Designing a minibinder against a Flavobacteriales thioesterase

The target is a thioesterase from Flavobacteriales, possibly a single domain of it: MKKFEKTFFASWTDLDPNWHVANHNYIKYAADTRVSFFSVIMLDKDKFEDLQIGPVLFYEHMHYYREILMGVEFNVNIEIDGYSEDGKFFSMFQNFYDNQGNHLAHLDLAFGIIDRRTRKLTSMPDTSFEILKKAPKSKTFKILRKEDMRKHGKFPEKNNRQ

The starting minibinder is: MYRPTELLIMVLSDTEIKATVILKDGDDRAEYEIRLKKDSKGEWLPPEIKLVSSDPLTDEDKKNIARQLKGITDRVMKKYS

Backbone model:
Amino acid sequence: MKKFEKTFFASWTDLDPNWHVANHNYIKYAADTRVSFFSVIMLDKDKFEDLQIGPVLFYEHMHYYREILMGVEFNVNIEIDGYSEDGKFFSMFQNFYDNQGNHLAHLDLAFGIIDRRTRKLTSMPDTSFEILKKAPKSKTFKILRKEDMRKHGKFPEKNNRQ
Amino acid sequence: MYRPTELLIMVLSDTEIKATVILKDGDDRAEYEIRLKKDSKGEWLPPEIKLVSSDPLTDEDKKNIARQLKGITDRVMKKYS
């Protein structure tokens, strides 16, 4: 697989041209694209339910380059930026483009798979992981280590301030 | 009237694309798979279009959808030519 992308069409093409996509909707379109990607790698909603597993995001880091006017067609892609050898940790880029190829936004994210019964990280099923390994890769792709999941330097801290 | 709402594109190789089109008419939904392949000279072969699932479709729905799928297919072949 050399490219994976999803185009979003104007179910709202009649909207006022002064309207633009709110920042939270970028995350919605990115998540929608990831749901489609999981289905393609044989991890759809039914499969997640059957296996009692699910994806868990560790971070999302969004860069906004251009606003998207409501009613404008755009696409969101997926590139694998990394995975661990054991299939527990993944990083991904998602880029937003308009019809003219203008770069609208960039999303850098990381996720793992959680076992719903144990509440612990688990490996992606082998069949799905082998398909994911054939997905498009970013120019910065690497095999991930645990420390790579803290790329943005953010750690949970207890609030001890009174 | 059915209108496309989603187009998923997977470029599988230099010579093969798989696309999925979701079309909707209110609460009614139709899903089609499109396979595009190039011959040895790099020219697109005729598209393979398959209905994956749908709510019941009238003959008029099918004609409208066929026109829209042709338009989408032509655009995809041009973009990745």
């Amino acid at each position: 697989m050399k490219k994976f992308e999803k185009t979003f069409f104007a179910s709202w093409t009649d909207l006022d041209p002064n309207w633009h996509v709110a920042n939270h909707n970028y995350i919605k379109y990115a998540a929608d694209t990831r749901v489609s990607f999981f289905s393609v790698i044989m991890l759809d909603k039914d499969k997640f339910e059957d296996l009692q597993i699910g994806p868990v995001l560790f971070y999302e880091h969004m860069h906004y380059y251009r606003e998207i006017l409501m009613g404008v067609e755009f696409n969101v892609n997926i590139e694998i930026d990394g995975y661990s050898e054991d299939g527990k940790f993944f990083s991904m880029f998602q880029n937003f483009y308009d019809n003219q190829g203008n770069h609208l936004a960039h999303l850098d994210l990381a996720f793992g798979i959680i076992d719903r019964r144990t509440r612990k990280l688990t490996s992606m099923p082998d069949t799905s992981f082998e398909i994911l390994k054939k997905a498009p890769k970013s120019k910065t792709f690497k095999i991930l280590r645990k420390e790579d999941m803290r790329k943005h330097g953010k750690f949970p801290e207890k609030n001890n301030r009174q | 009237m059915y209108r496309p709402t989603e187009l998923l594109i997977m470029v599988l190789s230099d010579t093969e694309i798989k696309a999925t089109v979701i079309l909707k008419d209110g609460d009614d939904r139709a899903e089609y798979e499109i396979r595009l392949k190039k011959d040895s000279k790099g020219e697109w072969l005729p598209p393979e279009i398959k209905l994956v699932s749908s709510d019941p479709l009238t003959d008029e729905d099918k004609k409208n959808i066929a026109r829209q799928l042709k338009g989408i297919t032509d655009r995809v072949m041009k973009k990745y030519s």

Every structure and binding outcome here is a prediction, with no laboratory measurement behind it.

1. Does S13P enhance binding to the target? No, it is predicted to reduce binding. Ser13, on the binder's first strand, grazes the target's Lys2, whereas proline grazes Met1. The binder's neighboring Asp14 loses its salt bridge to Lys2, perhaps because proline constrains the backbone leading into its loop. The starting design remains the current lead.

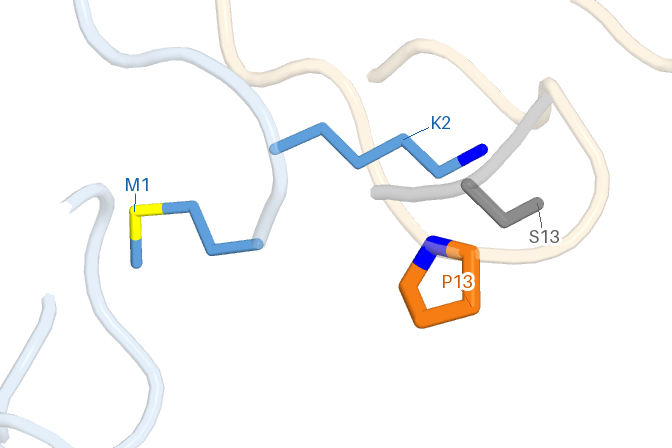
S13P beside the target's Met1 and Lys2, with the old side chain gray, the new one orange and target residues blue. In every panel, a dashed line is a polar contact in that particular model; only those that persist from model to model count as bonds in the text.

2. Is I9V beneficial, detrimental or neutral? It is predicted to be beneficial. Valine keeps the first strand's backbone hydrogen bond to the target's Glu5 but gives up isoleucine's packing against that residue. Both side chains suit a strand, and the contacts do not explain the gain. This candidate becomes the current lead.

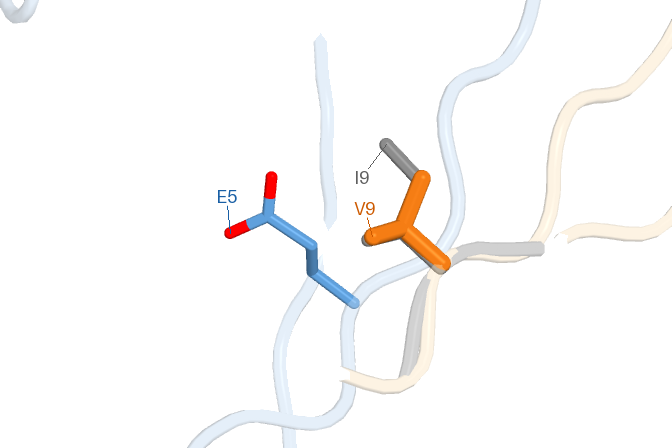
I9V beside the target's Glu5.

3. What does L12E do to affinity? It leaves predicted affinity about the same. Leucine and glutamate alike only brush the target's Met1 and Lys2, so this first-strand position seems to tolerate a charge. The mutation is not kept.

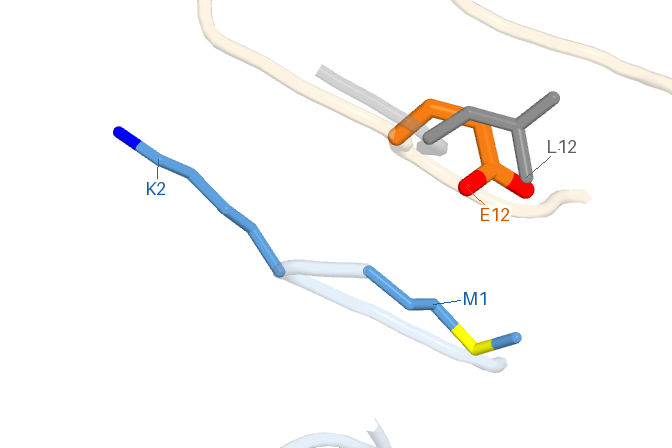
L12E beside the target's Met1 and Lys2.

4. Do P4Q, T5V, L12A and S13A together enhance binding? No, predicted binding falls sharply. The binder's Pro4 rests against the target's Phe9, and glutamine finds no lasting contact. The other mutated positions touch the target only lightly, before and after, while the binder's Met10 trades the target's Val40 for Met1. Losing proline's fit against an aromatic ring may matter, but no mutation is isolated. The current lead stands.

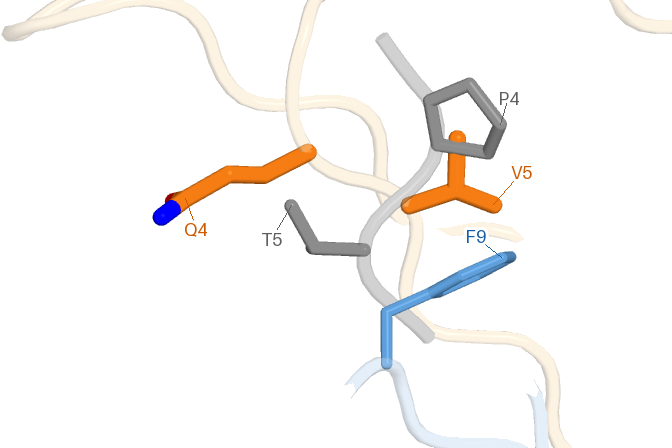
T5V and P4Q near the target's Phe9.

5. How should we classify L7S? It is strongly detrimental in the prediction, and is dropped. Serine keeps the backbone hydrogen bond to the target's Thr7 but loses leucine's packing there. Arg75, on the binder's helix, also loses its salt bridge to the target's Glu73. Leucine's nonpolar bulk may help seat both strand and helix.

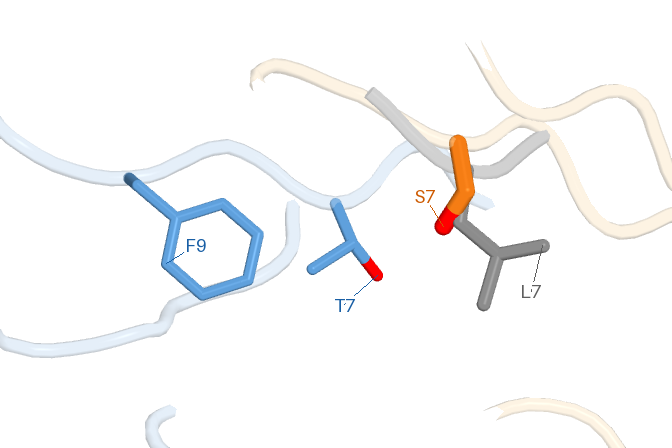
L7S beside the target's Thr7 and Phe9.

6. What happens to affinity with E6L, L7I, L12K and D14E? Predicted affinity drops steeply. In the current lead, the binder's Glu6 and Asp14 form salt bridges with the target's Lys6 and Lys2, and Leu7 lies against the target's Thr7. The candidate cannot be placed reliably on the target, so its contacts and the cause are uncertain. It is set aside.

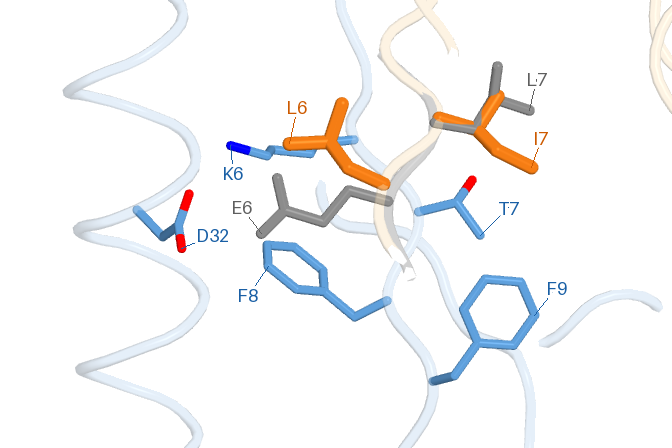
L7I and E6L with the target's Lys6, Thr7, Phe8, Phe9 and Asp32.

7. Does G71A enhance binding? No, predicted binding is essentially unaltered. Alanine generally suits a helix better than glycine, but neither makes steady contact with the target from this point on the binder's helix. Gly71 stays.

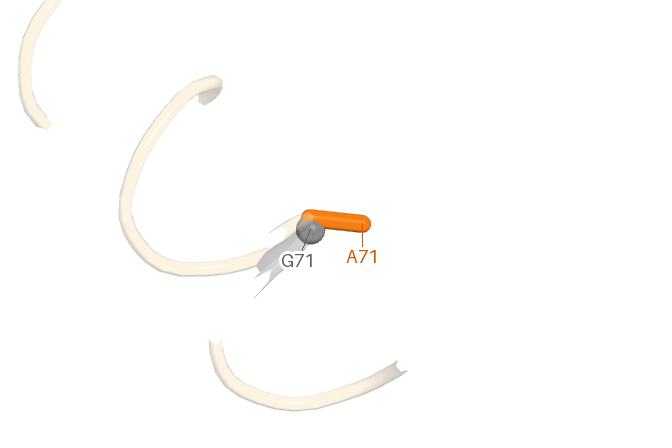
G71A, with no target residue close enough to draw.

8. Are L7F, L8I, D14S and R75I together beneficial, detrimental or neutral? They are predicted to be highly detrimental. They replace the binder leucines that lie against the target's Thr7, Phe4 and Lys6, and remove the charges that pair with its Lys2 and Glu73. No dependable binding position emerges, and the blame cannot be divided. None is kept.

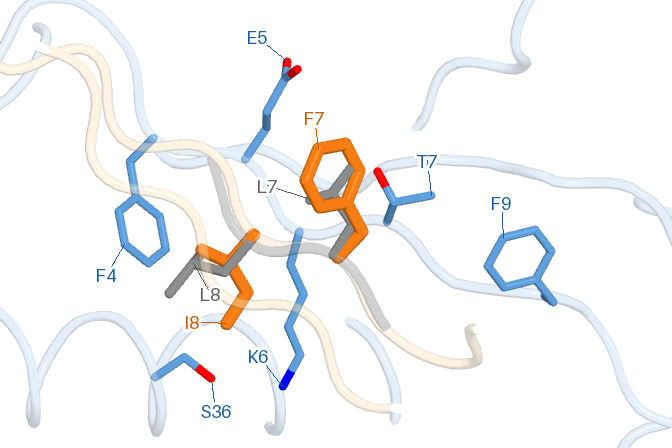
L8I and L7F along the target's Phe4 to Thr7, with Phe9 and Ser36.

9. What does L8F do to affinity? It lowers predicted affinity. The binder's Leu8 nestles against the target's Phe4 and Lys6. Phenylalanine keeps these and also reaches the target's helix at Ser36 and Val40, while the binder's Met10 and Tyr80 gain packing against the target's Met1 and Glu5. The extra contact does not help, perhaps because the rigid ring fits the space less well. Leu8 stays.

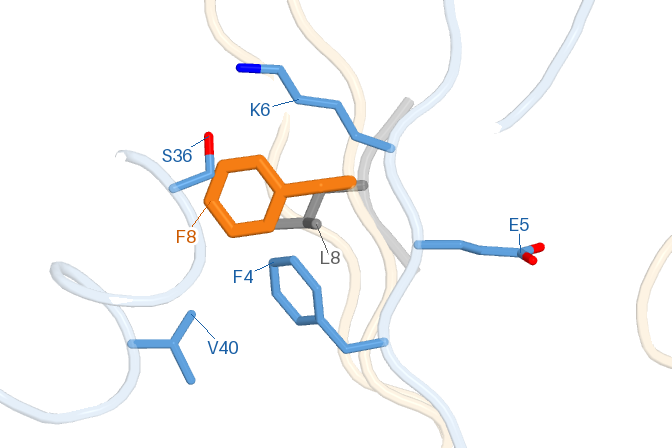
L8F among the target's Phe4, Glu5, Lys6, Ser36 and Val40.

10. Do P4I, E6R, L8W and Y80N enhance binding? No, they greatly reduce predicted binding, leaving no trustworthy arrangement of the complex. The original binder residues meet the target's Phe9, Lys6, Phe4 and Glu5, respectively. Arginine could repel Lys6 and tryptophan could crowd Phe4, but neither idea is tested alone. The current lead is unchanged.

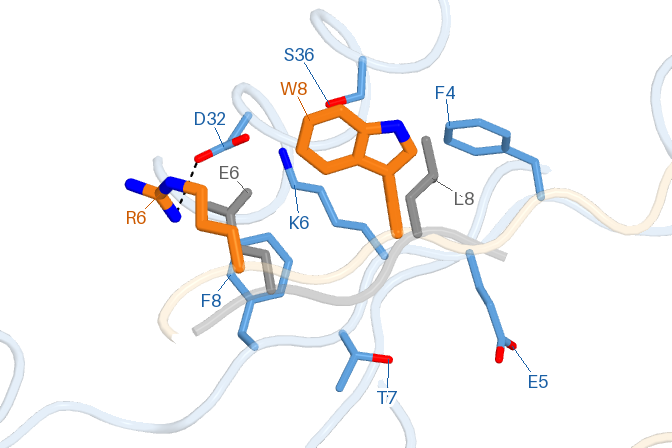
L8W and E6R with the target's Phe4 to Phe8, Asp32 and Ser36.

11. Which label fits L8E? Severely detrimental, according to the prediction. Glutamate still meets the target's Phe4 but loses the packing against Lys6, and the binder's Met10 picks up the target's Met1. Sheltering a charge beside an aromatic ring is probably costly. Taken with L8F, this suggests a need for a nonpolar side chain of moderate size, and Leu8 is retained.

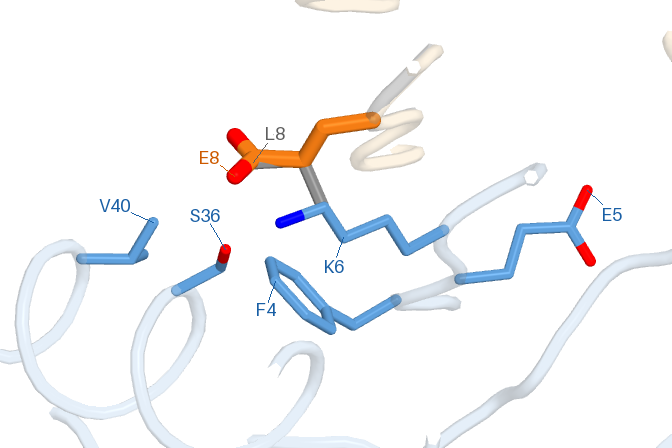
L8E among the target's Phe4, Glu5, Lys6, Ser36 and Val40.

12. What does S13P do to affinity now that the binder carries Val9? It again lowers predicted affinity. Proline skims the target's Met1 as well as Lys2, which serine already touched, but the salt bridge from the binder's Asp14 to Lys2 disappears once more. The repetition supports the idea that proline misplaces this loop. Ser13 stays.

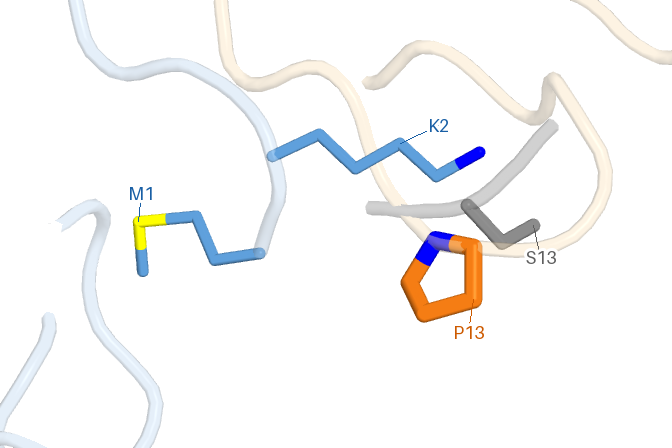
S13P near the target's Met1 and Lys2.

13. Does combining L7F, L8E, R75N and K79I enhance binding? No, predicted binding is much weaker. The binder's Arg75 and Lys79 no longer bridge to the target's Glu73 and Glu5, and the binder docks differently. Its Phe7 meets the target's Ile27 and Met62, Glu8 meets Tyr59 and His61, Asn75 meets His24, and Ile79 meets Ile27. These contacts apparently cannot replace the original strand pairing, and the candidate is discarded.

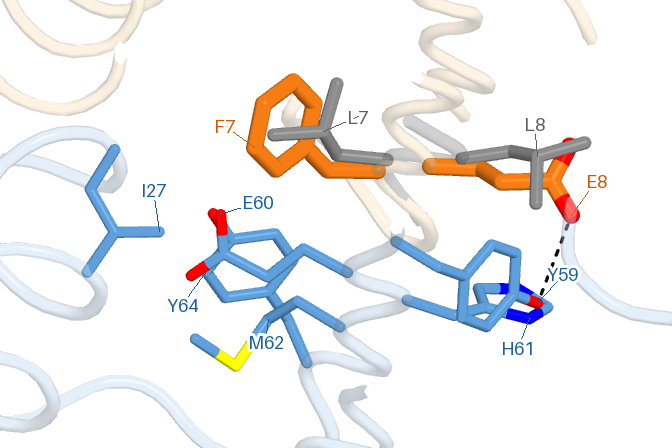
L7F and L8E with the target's Ile27, Tyr59 to Met62 and Tyr64, the earlier binder being overlaid on the candidate's pose.

14. Is V21L beneficial, detrimental or neutral? The prediction is beneficial. Neither residue holds a contact with the target from this site on the binder's second strand. Elsewhere, the binder's Met10 gains packing against the target's Met1, and Leu7 loses its packing against Thr7. The larger side chain may act indirectly by adjusting the binder's own fold. This candidate becomes the current lead.

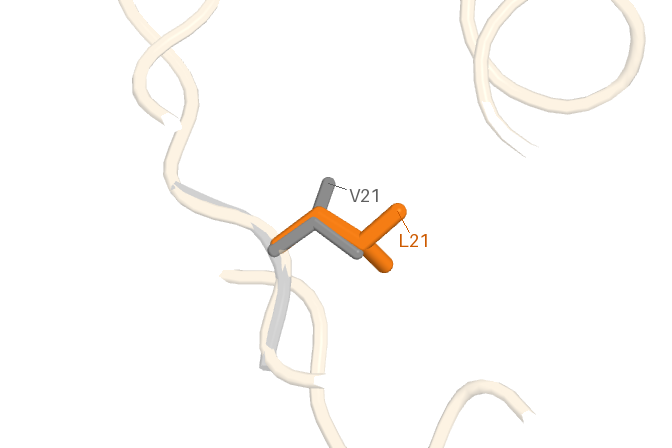
V21L, with no target residue within drawing range.

15. What does L12E do to affinity alongside Leu21? Predicted affinity hardly moves. Glutamate, like leucine, makes only glancing contact with the target's Met1 and Lys2, and the binder's Met10 slips off Met1 at no evident cost. The current lead keeps Leu12.

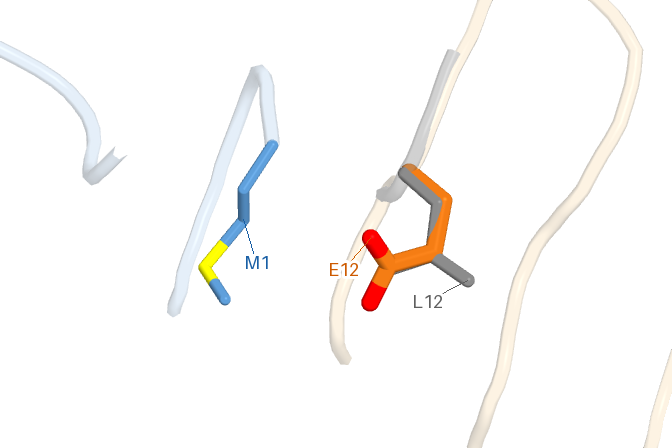
L12E next to the target's Met1.

16. Does L7E enhance binding? No, it is predicted to reduce binding greatly. In the current lead, Leu7 leans on the target's Phe9. Glutamate lies against the target's Thr7 instead, keeping the backbone hydrogen bond there. The binder's Thr5 loses its backbone hydrogen bond to Phe9, and Arg75 loses the target's Glu73, as it did with L7S. Both polar replacements thus seem to loosen the surrounding interface, and Leu7 stays.

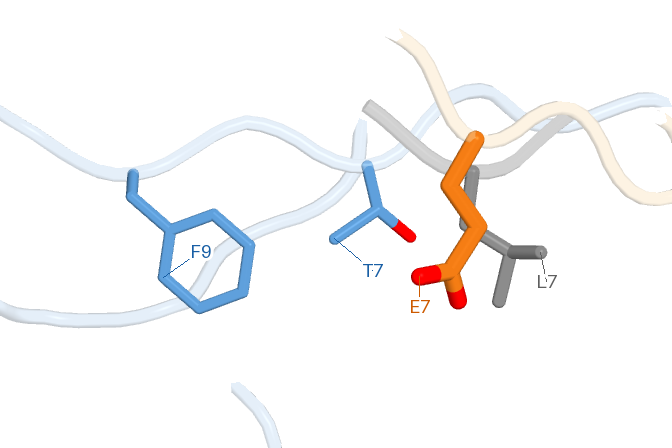
L7E beside the target's Thr7 and Phe9.

17. How do we classify E6S, V9T, M10I and L12E together? They are predicted to be beneficial, and all are kept. The binder's Ser6 gives up packing and a salt bridge with the target's Lys6, but also removes a negative charge near the target's Asp32. Thr9 preserves the backbone hydrogen bond to the target's Glu5, and Ile10 preserves the packing against Met1, Phe4 and Val40. Glu12 gains a backbone hydrogen bond to Met1, while the binder's Leu8 and Val11 lose packing against the target's Lys6 and Lys2. Less repulsion and longer strand pairing could both help, but no single mutation can be credited, and L12E alone was neutral.

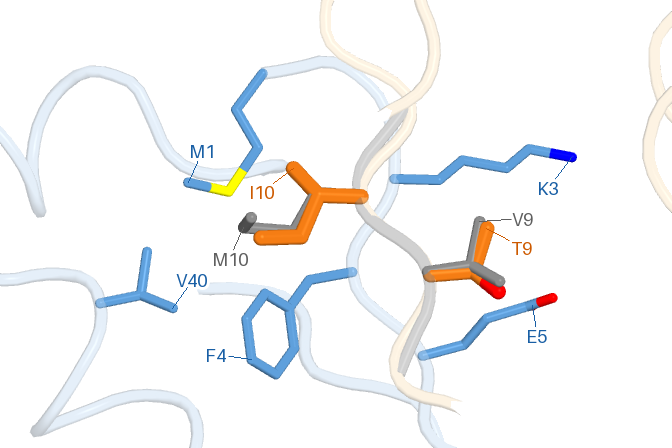
M10I and V9T with the target's Met1, Lys3, Phe4, Glu5 and Val40.

This last candidate is the best overall. It carries E6S, I9T, M10I, L12E and V21L relative to the start and is predicted to bind far better, through a confidently modelled interface: MYRPTSLLTIVESDTEIKATLILKDGDDRAEYEIRLKKDSKGEWLPPEIKLVSSDPLTDEDKKNIARQLKGITDRVMKKYS

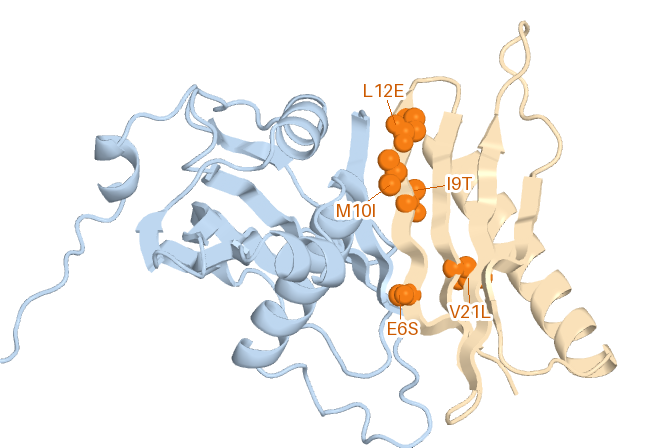
The final complex, with the target pale blue, the binder pale orange and side chains that differ from the start as orange spheres.

What does this target want from a binder? The predictions favor a strand paired with the target's Met1 to Phe9, with backbone hydrogen bonds from binder positions 5, 7, 9, 11 and 12. They favor leucine at 7, against the target's Phe9, and at 8, against Phe4 and Ser36. The best design also rests Pro4 on the target's Phe9 and places a nonpolar residue at 10 among Met1, Phe4 and Val40. Valine or threonine suits position 9, position 12 tolerates a charge, and leucine at 21 helps from outside the interface.

Around this strand, the favored designs pair the binder's Asp14, Arg75 and Lys79 with the target's Lys2, Glu73 and Glu5, and Tyr80 also hydrogen bonds to Glu5, though none of these binder residues is mutated alone. The salt bridge from position 6 appears dispensable. The predictions argue against serine or glutamate at 7, glutamate or phenylalanine at 8, proline at 13, and assuming that more contact means tighter binding.